# Shaping a helical minibinder against a NifX-family protein

The starting design is an 84-residue minibinder that lays two helices against its target, a predicted Fe-Mo cluster-binding protein of the NifX family from Eubacteriales.

Target sequence: MDKTLVAVASSDGIVVNNHFGKASKFYIYSIDDDDVSFKEIRNLTPVCEAGNHDEEKLESNLKALSDCEYLLVSKIGFGAQSKAEAFGIEAFEIPGIIEDSIEQMIKYIKIKELFK

Starting design: MSIRERLQRAIDIILAVWKRSQRYAKTPEGRREMNRLLNEAHDLLMAAKAGEAPVSLRKLRRLKRRMRRALRRLKREAAEAAAQ

Predicted complex (target, then binder):
């Protein structure tokens, strides 16, 4: 697995604890095989709103994360997850300590890439 | 269907089941069970890739069945929690 970026929805930089639609802070990590390193924090306006224009906010936030191949959150709705796939982003619902959640995601990815 | 195609299908199902289970898991214990099963699949497949053991379709299909059973349990538990 070559260099790739994962965006992590976290309020504190310690745990994966935000629903995608309510998240404003995304910690960006670079993954190079088993090497994981923090890159930056991106601050976005939360998607969750009472209006029909949530889809425009959703698209804007996904564009801002579109250099990330993976998205790590505690929850994401089916619609938002489907839209993320259109932007080339695969979302994972893996709450827990960020480092542990990334390790679990890497095992999934290694299995998926085994026979490519 | 070839052996390689059977392996790929079992892998795809294992990955899909694991990913879907994360939506239904309501407790850390249920999540840890599904993660443990994925880790078993990972270790089995990585050992085979490294040439340390032959690939066992039988073991992989048994693991797939265990994961499907666990997913059904998680779905039932989630439905029961929603009804309370």
């Amino acid at each position: 697995m070559d260099k790739t970026l994962v965006a992590v929805a976290s309020s504190d930089g310690i745990v994966v604890n935000n629903h995608f639609g309510k998240a404003s802070k995304f910690y960006i990590y670079s993954i190079d095989d088993d090497d994981v390193s923090f890159k930056e924090i991106r601050n976005l306006t939360p998607v969750c709103e009472a209006g029909n224009h949530d889809e425009e906010k959703l698209e804007s936030n996904l564009k801002a994360l579109s250099d990330c191949e993976y998205l790590l959150v505690s929850k994401i709705g089916f619609g938002a997850q489907s839209k993320a796939e259109a932007f080339g982003i695969e979302a994972f619902e893996i709450p827990g300590i960020i480092e542990d959640s990334i390790e679990q995601m890497i095992k999934y990815i290694k299995i998926k890439e085994l026979f490519k | 269907m070839s052996i390689r195609e059977r392996l790929q299908r079992a892998i795809d199902i294992i990955l899909a089941v694991w990913k879907r289970s994360q939506r239904y898991a309501k407790t850390p214990e249920g999540r840890r069970e599904m993660n443990r099963l994925l880790n078993e699949a990972h270790d089995l497949l990585m050992a085979a890739k490294a040439g340390e053991a032959p690939v066992s379709l039988r073991k992989l299909r048994r693991l797939k069945r265990r994961m499907r059973r666990a997913l059904r349990r998680l779905k039932r538990e989630a439905a029961e929690a929603a009804a309370q």

Binder helix 1 crosses a target helix and the strand beside it. Its L15 touches the target's Y108, I111 and K112, and its W18 rests on F92, I94, Q104 and Y108, while K19 and R23 form salt bridges with the target's E90 and E93. Binder helix 2 follows the target helix, with L38 against Y108 and I111, and L45 against I111 and L114. Throughout, residues numbered below 50 are the binder's, and those from 75 upward are the target's.

All structures here, and all verdicts on whether binding rises, falls or holds, come from computation rather than measurement. Each candidate is built on the best design so far, the current lead, and compared with it.

## The strand edge and the neighbouring helix

Basically, R23K pushes predicted binding upward. Lysine keeps what arginine had on helix 1: hydrogen bonds to the target's I76 backbone and Q81, contact with F78, and the E93 salt bridge. Next door, Q22 gains a hydrogen bond to the E93 backbone, though these nearly identical contacts do not clearly explain the gain. This candidate becomes the lead.

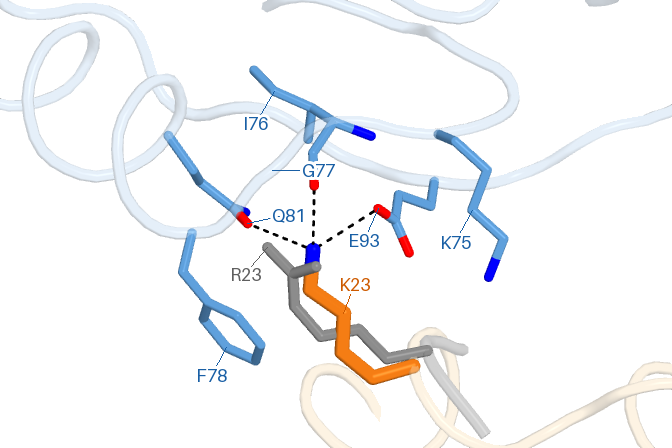
R23K near the target's I76, Q81 and E93, with the old side chain gray, the new one orange and target residues blue. Here and below, any dashes link polar atoms that lie close in one sampled model; the text follows the consensus of the predictions, so the two can differ.

Per the model, L15M+L45R probably impairs recognition of the target severely. Both leucines lie against I111 in the lead, one from each binder helix. The candidate has no reliable bound arrangement, so its contacts cannot be read. A charge on this nonpolar surface may be costly, but the pair does not reveal which substitution is responsible, and both are dropped.

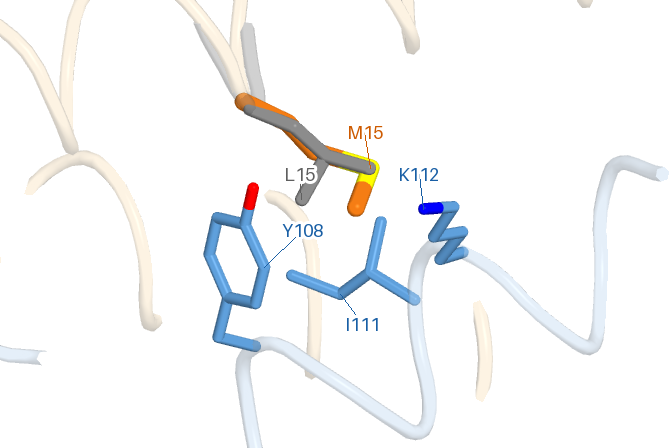
L15M beside the target's Y108, I111 and K112.

Carrying K19A, the design is predicted to be a far weaker binder than the current lead. Lysine pairs with E90, hydrogen-bonds to the A91 backbone and lies along F92 and Y108. Alanine makes no lasting contact, and Q22 also loses its hold on E93. The site seems to need both reach and a polar tip, so K19 stays.

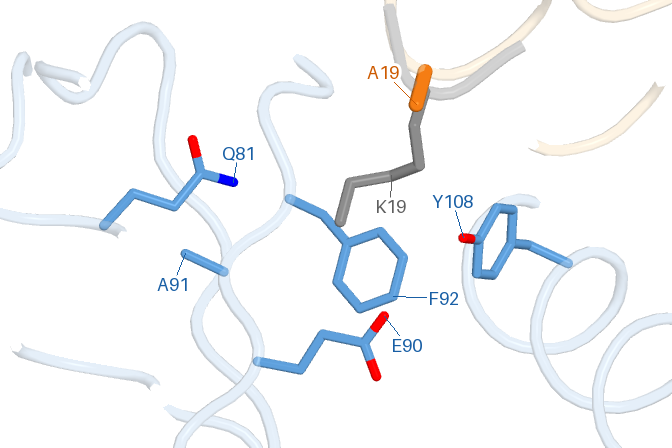
K19A facing the target's E90, A91, F92 and Y108.

## Around the target helix and its tail

Basically, L7Y+I11G moves modelled binding upward. On helix 1, L7 has no steady target contact and I11 touches F115. Afterwards Y7 meets F115, while G11 only grazes I111. L45 shifts from L114 to F115, and new hydrogen bonds join K49 to the L114 backbone and K23's backbone to K75, although the Q22–E93 and N39–Q104 bonds disappear. Glycine usually destabilizes a helix, but here it may make room for the rings to meet. The two substitutions share the credit and enter the lead together.

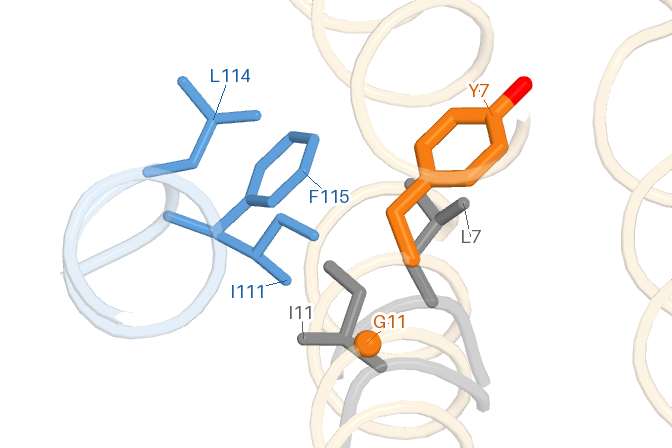
L7Y+I11G near the target's I111, L114 and F115.

Per the model, L38Y probably does great harm to recognition of the target. Leucine on helix 2 fits against Y108 and I111. Tyrosine touches K107 and I111 and hydrogen-bonds to the Y108 backbone, but N35 leaves Q104 and K23 leaves F78. A large, polar-tipped ring may disturb the seating of both helices. L38 is retained.

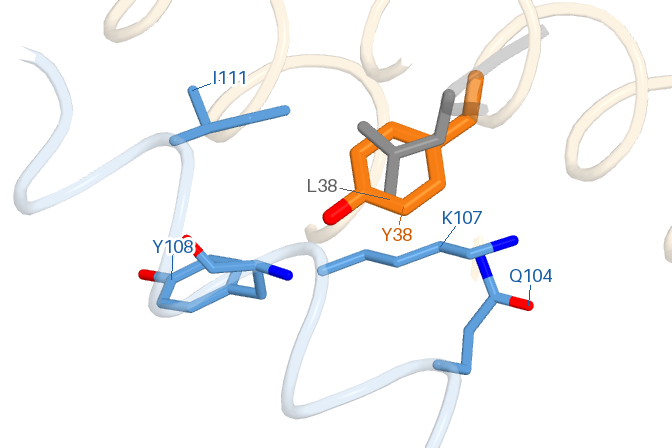
L38Y among the target's Q104, K107, Y108 and I111.

Carrying K49W, the design is expected to bind about as well as the current lead. Tryptophan keeps lysine's contact with L114 and F115 but loses its hydrogen bond to the L114 backbone. Elsewhere N39 regains its bond to Q104 and R4 leaves F115. The exchanges appear to balance, and K49 stays.

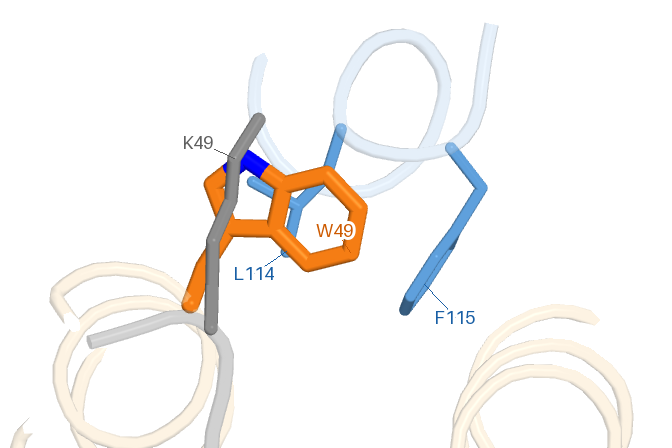
K49W beside the target's L114 and F115.

## The loops flanking the strand

Basically, R31V leaves predicted binding about where it is. Arginine on helix 2 touches the target's P95, whereas valine has no steady partner. Q22 recovers its bond to E93 as K23 loses its bond to K75. The P95 contact seems dispensable, and the lead is unchanged.

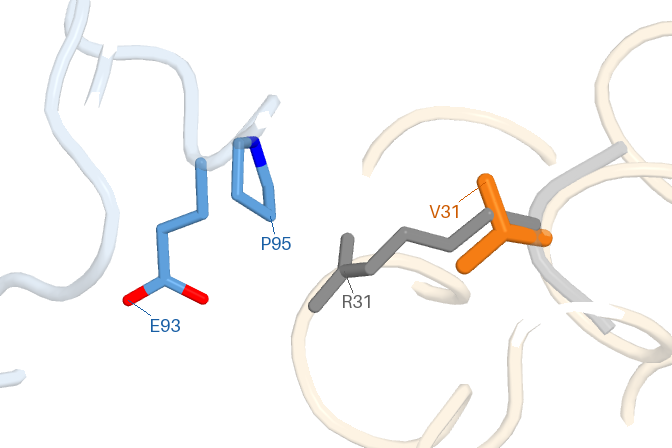
R31V near the target's E93 and P95.

Per the model, K23R probably leaves recognition of the target intact. Arginine keeps the bonds to I76 and Q81 and the E93 salt bridge, missing only the backbone bond to K75. Lysine's earlier advantage thus seems to depend on context, since either positive side chain serves here. K23 stays.

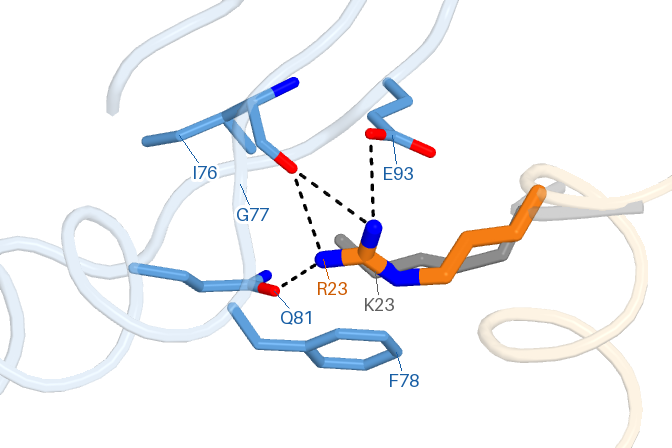
K23R among the target's I76, F78, Q81 and E93.

Carrying K23Y, the design is probably a weaker binder than the current lead, by the model's estimate. Tyrosine still hydrogen-bonds to Q81 and touches E93, but it forfeits the salt bridge, the bonds to K75 and I76, and contact with F78. A rigid, neutral ring apparently cannot replace a flexible, charged chain, and it is not kept.

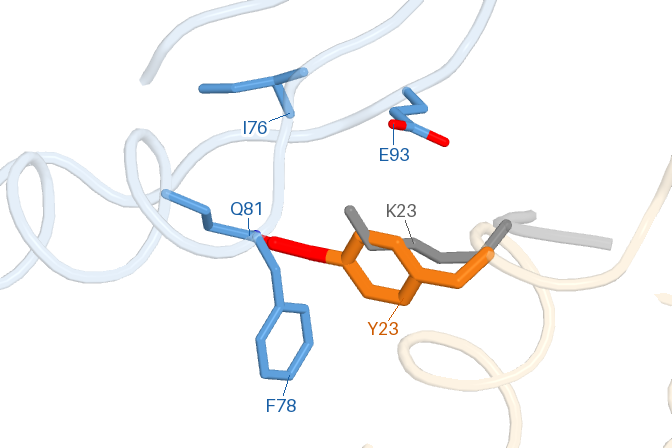
K23Y beside the target's I76, F78, Q81 and E93.

## The nonpolar face around I111 and F115

Basically, Y7V+G11M pushes computed binding downward. Valine still touches F115, and methionine reaches I111, L114 and F115 where glycine made almost no contact. Yet L45 slips from F115 back to L114, and the K49–L114 and K23–K75 bonds vanish, largely undoing the earlier rearrangement. The large ring beside a tiny residue appears to fit better than this fuller packing, though neither position is tested alone. Y7 and G11 remain.

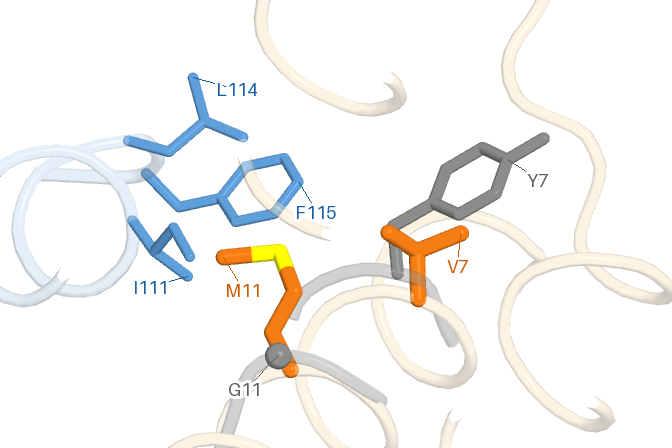
Y7V+G11M near the target's I111, L114 and F115.

Per the model, L15T probably enhances recognition of the target. Threonine on helix 1 touches the same Y108, I111 and K112 as leucine, and N39 regains its hydrogen bond to Q104. A smaller side chain may let the helices settle more comfortably, but the contacts offer little explanation. T15 joins the lead.

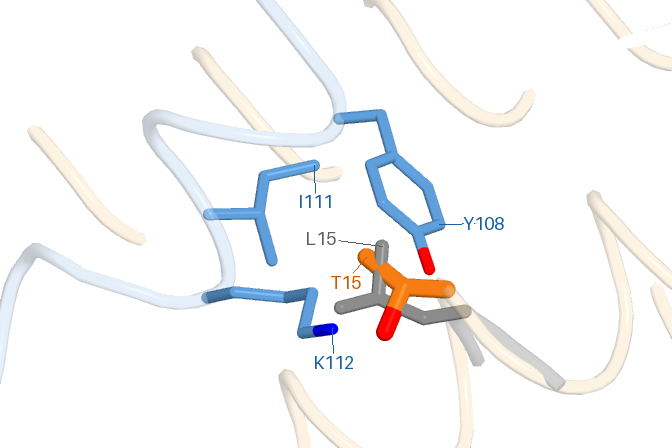
L15T against the target's Y108, I111 and K112.

Carrying L45R, the design is predicted to be a much weaker binder than the current lead. Leucine rests on F115, whereas arginine touches L114 instead. K49 loses both F115 and its bond to the L114 backbone, and H42 leaves K110. A charge seems ill suited to this nonpolar patch, which may also account for the L15M+L45R result. L45 is kept.

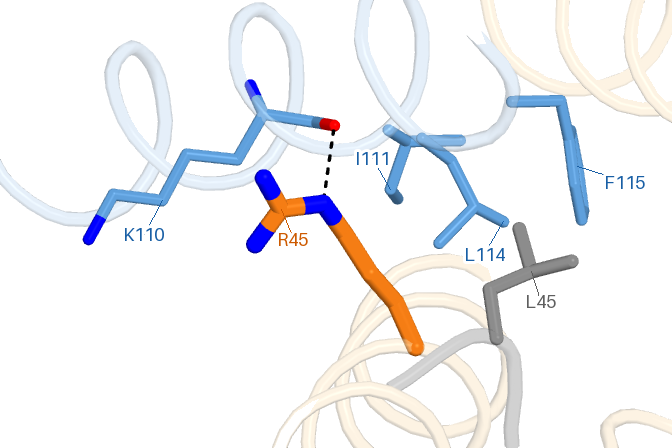
L45R near the target's K110, I111, L114 and F115.

Basically, K23M+L45Y sends predicted binding downward. Methionine merely brushes K75 and E93, giving up lysine's salt bridge and its bonds to I76 and Q81. Tyrosine keeps leucine's F115 contact and adds I111. The lost polar network is the likelier cause, though this pair alone cannot show it. Neither is adopted.

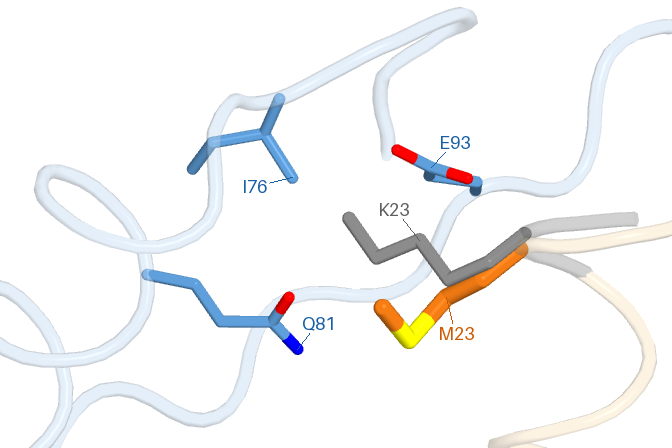
K23M facing the target's I76, Q81 and E93.

Per the model, L45Y alone probably preserves recognition of the target. The ring again spans I111 and F115, and L38 picks up Q104 while M46 leaves L114. Because tyrosine is tolerated, the preceding loss points to K23M. The lead keeps leucine.

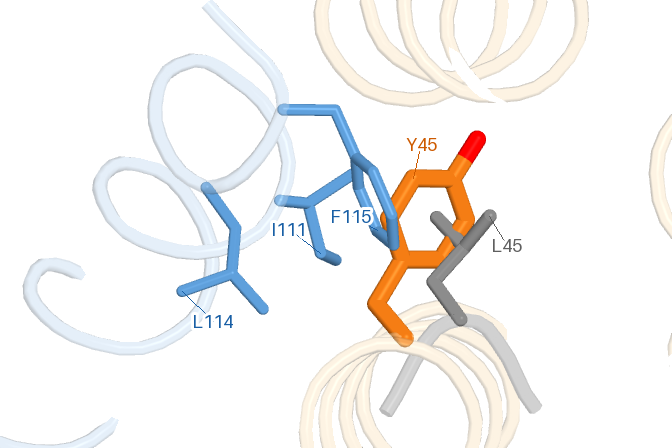
L45Y against the target's I111, L114 and F115.

## Along the target helix and across to the strand

Carrying L38H, the design is expected to be a weaker binder than the current lead. Histidine hydrogen-bonds to Q104 and touches K107 and Y108, but gives up leucine's contact with I111. As with tyrosine, a polar ring seems a poor replacement for an aliphatic side chain here, even with a new hydrogen bond. L38 stays.

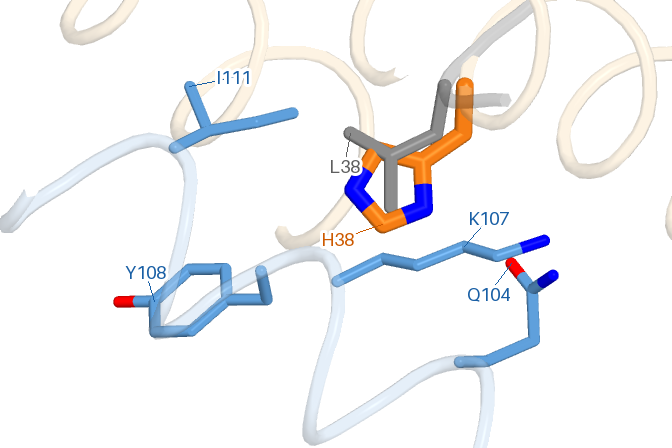
L38H among the target's Q104, K107, Y108 and I111.

Basically, T15N+N39S pushes modelled binding neither up nor down. N15 keeps Y108 and I111, lets go of K112 and adds a bond to the Y108 backbone. On helix 2, S39 keeps asparagine's bond to K107 but not the one to Q104. These small polar residues are tolerated as a pair, although their effects could offset each other. The lead stands.

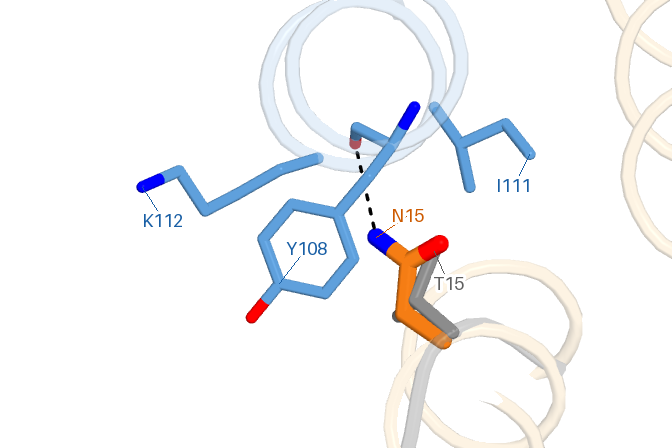
T15N beside the target's Y108, I111 and K112.

Per the model, L45F probably leaves recognition of the target much the same. Like tyrosine, phenylalanine adds I111 to leucine's F115 contact. The site appears to accept any of these large, uncharged side chains without rewarding the extra surface, so L45 remains.

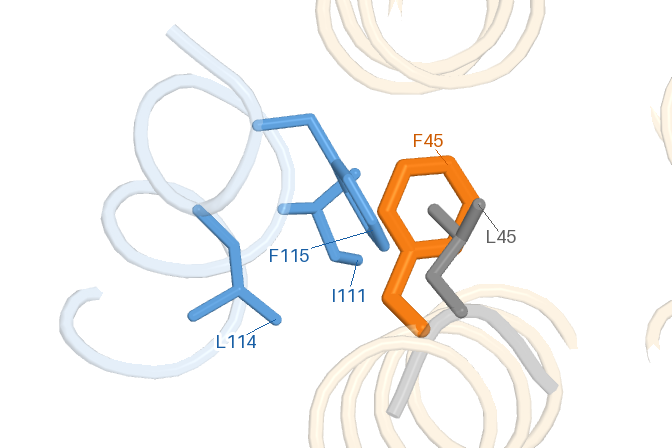
L45F against the target's I111, L114 and F115.

Carrying Q22V+L38H, the design is predicted to be a far weaker binder than the current lead. H38 again loses I111 and bonds to Q104. Valine cannot make glutamine's hydrogen bond to the E93 backbone and scarcely touches that residue, while K23 loses its bonds to I76 and Q81. The drop exceeds that of L38H alone, suggesting that Q22V adds harm here by loosening the neighbouring polar network. Both are discarded.

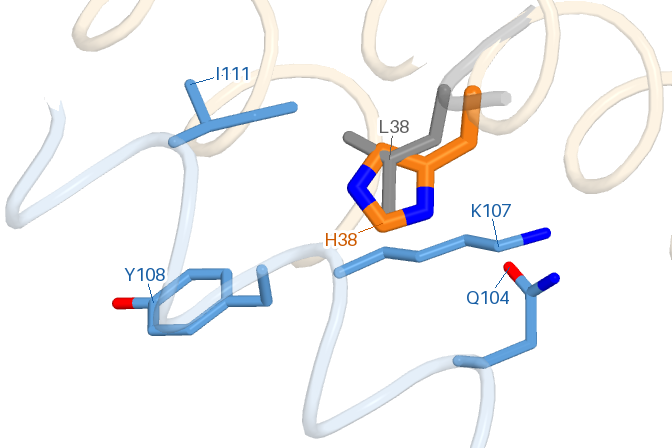
L38H near the target's Q104, K107, Y108 and I111.

Basically, K19Q pushes predicted binding downward. Glutamine keeps the A91 backbone bond and the contact with F92 and Y108, but loses the E90 salt bridge. The drop is milder than with alanine in an earlier lead, suggesting that reach and hydrogen bonding supply part of lysine's value and charge supplies more. K19 stays.

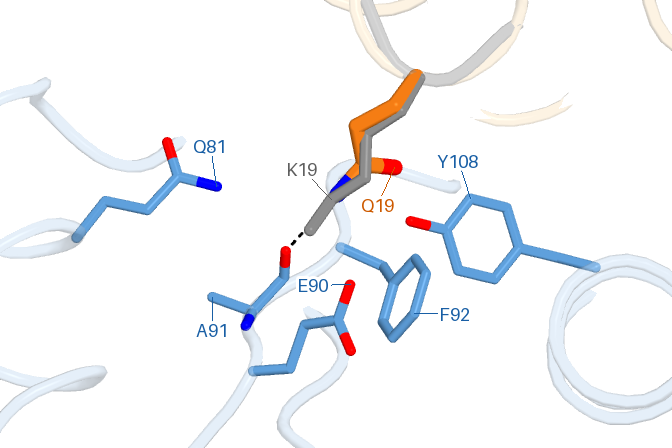
K19Q facing the target's E90, A91, F92 and Y108.

## What the target favors

The best design overall carries L7Y+I11G+L15T+R23K. It is predicted to bind far better than the start, with a confidently modelled interface.

Final design: MSIRERYQRAGDIITAVWKRSQKYAKTPEGRREMNRLLNEAHDLLMAAKAGEAPVSLRKLRRLKRRMRRALRRLKREAAEAAAQ

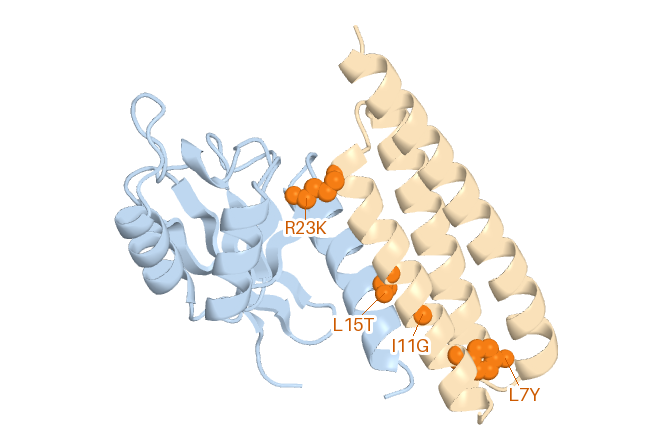
The whole final complex, with the target pale blue, the binder pale orange and side chains that differ from the start as orange spheres.

Along the target's strand, the predictions favor long, positive side chains: lysine at binder position 19 for E90, and lysine or arginine at 23 for E93, Q81 and the I76 backbone. Glutamine at 22 seems to support this network. W18 sits centrally on F92 and Y108, but its importance is untested.

Against the target helix and tail, they favor leucine at 38, a compact residue such as threonine at 15, and leucine or an aromatic ring at 45. Tyrosine at 7 and glycine at 11 are favored as a pair near F115. Positions 31 and 49 each tolerate the one replacement tried.

The predictions argue against removing the charge at 19 or 23, placing arginine at 45, or putting a polar ring at 38. They also caution against adding bulk or hydrogen bonds for their own sake, since a new contact often comes at the expense of an existing one.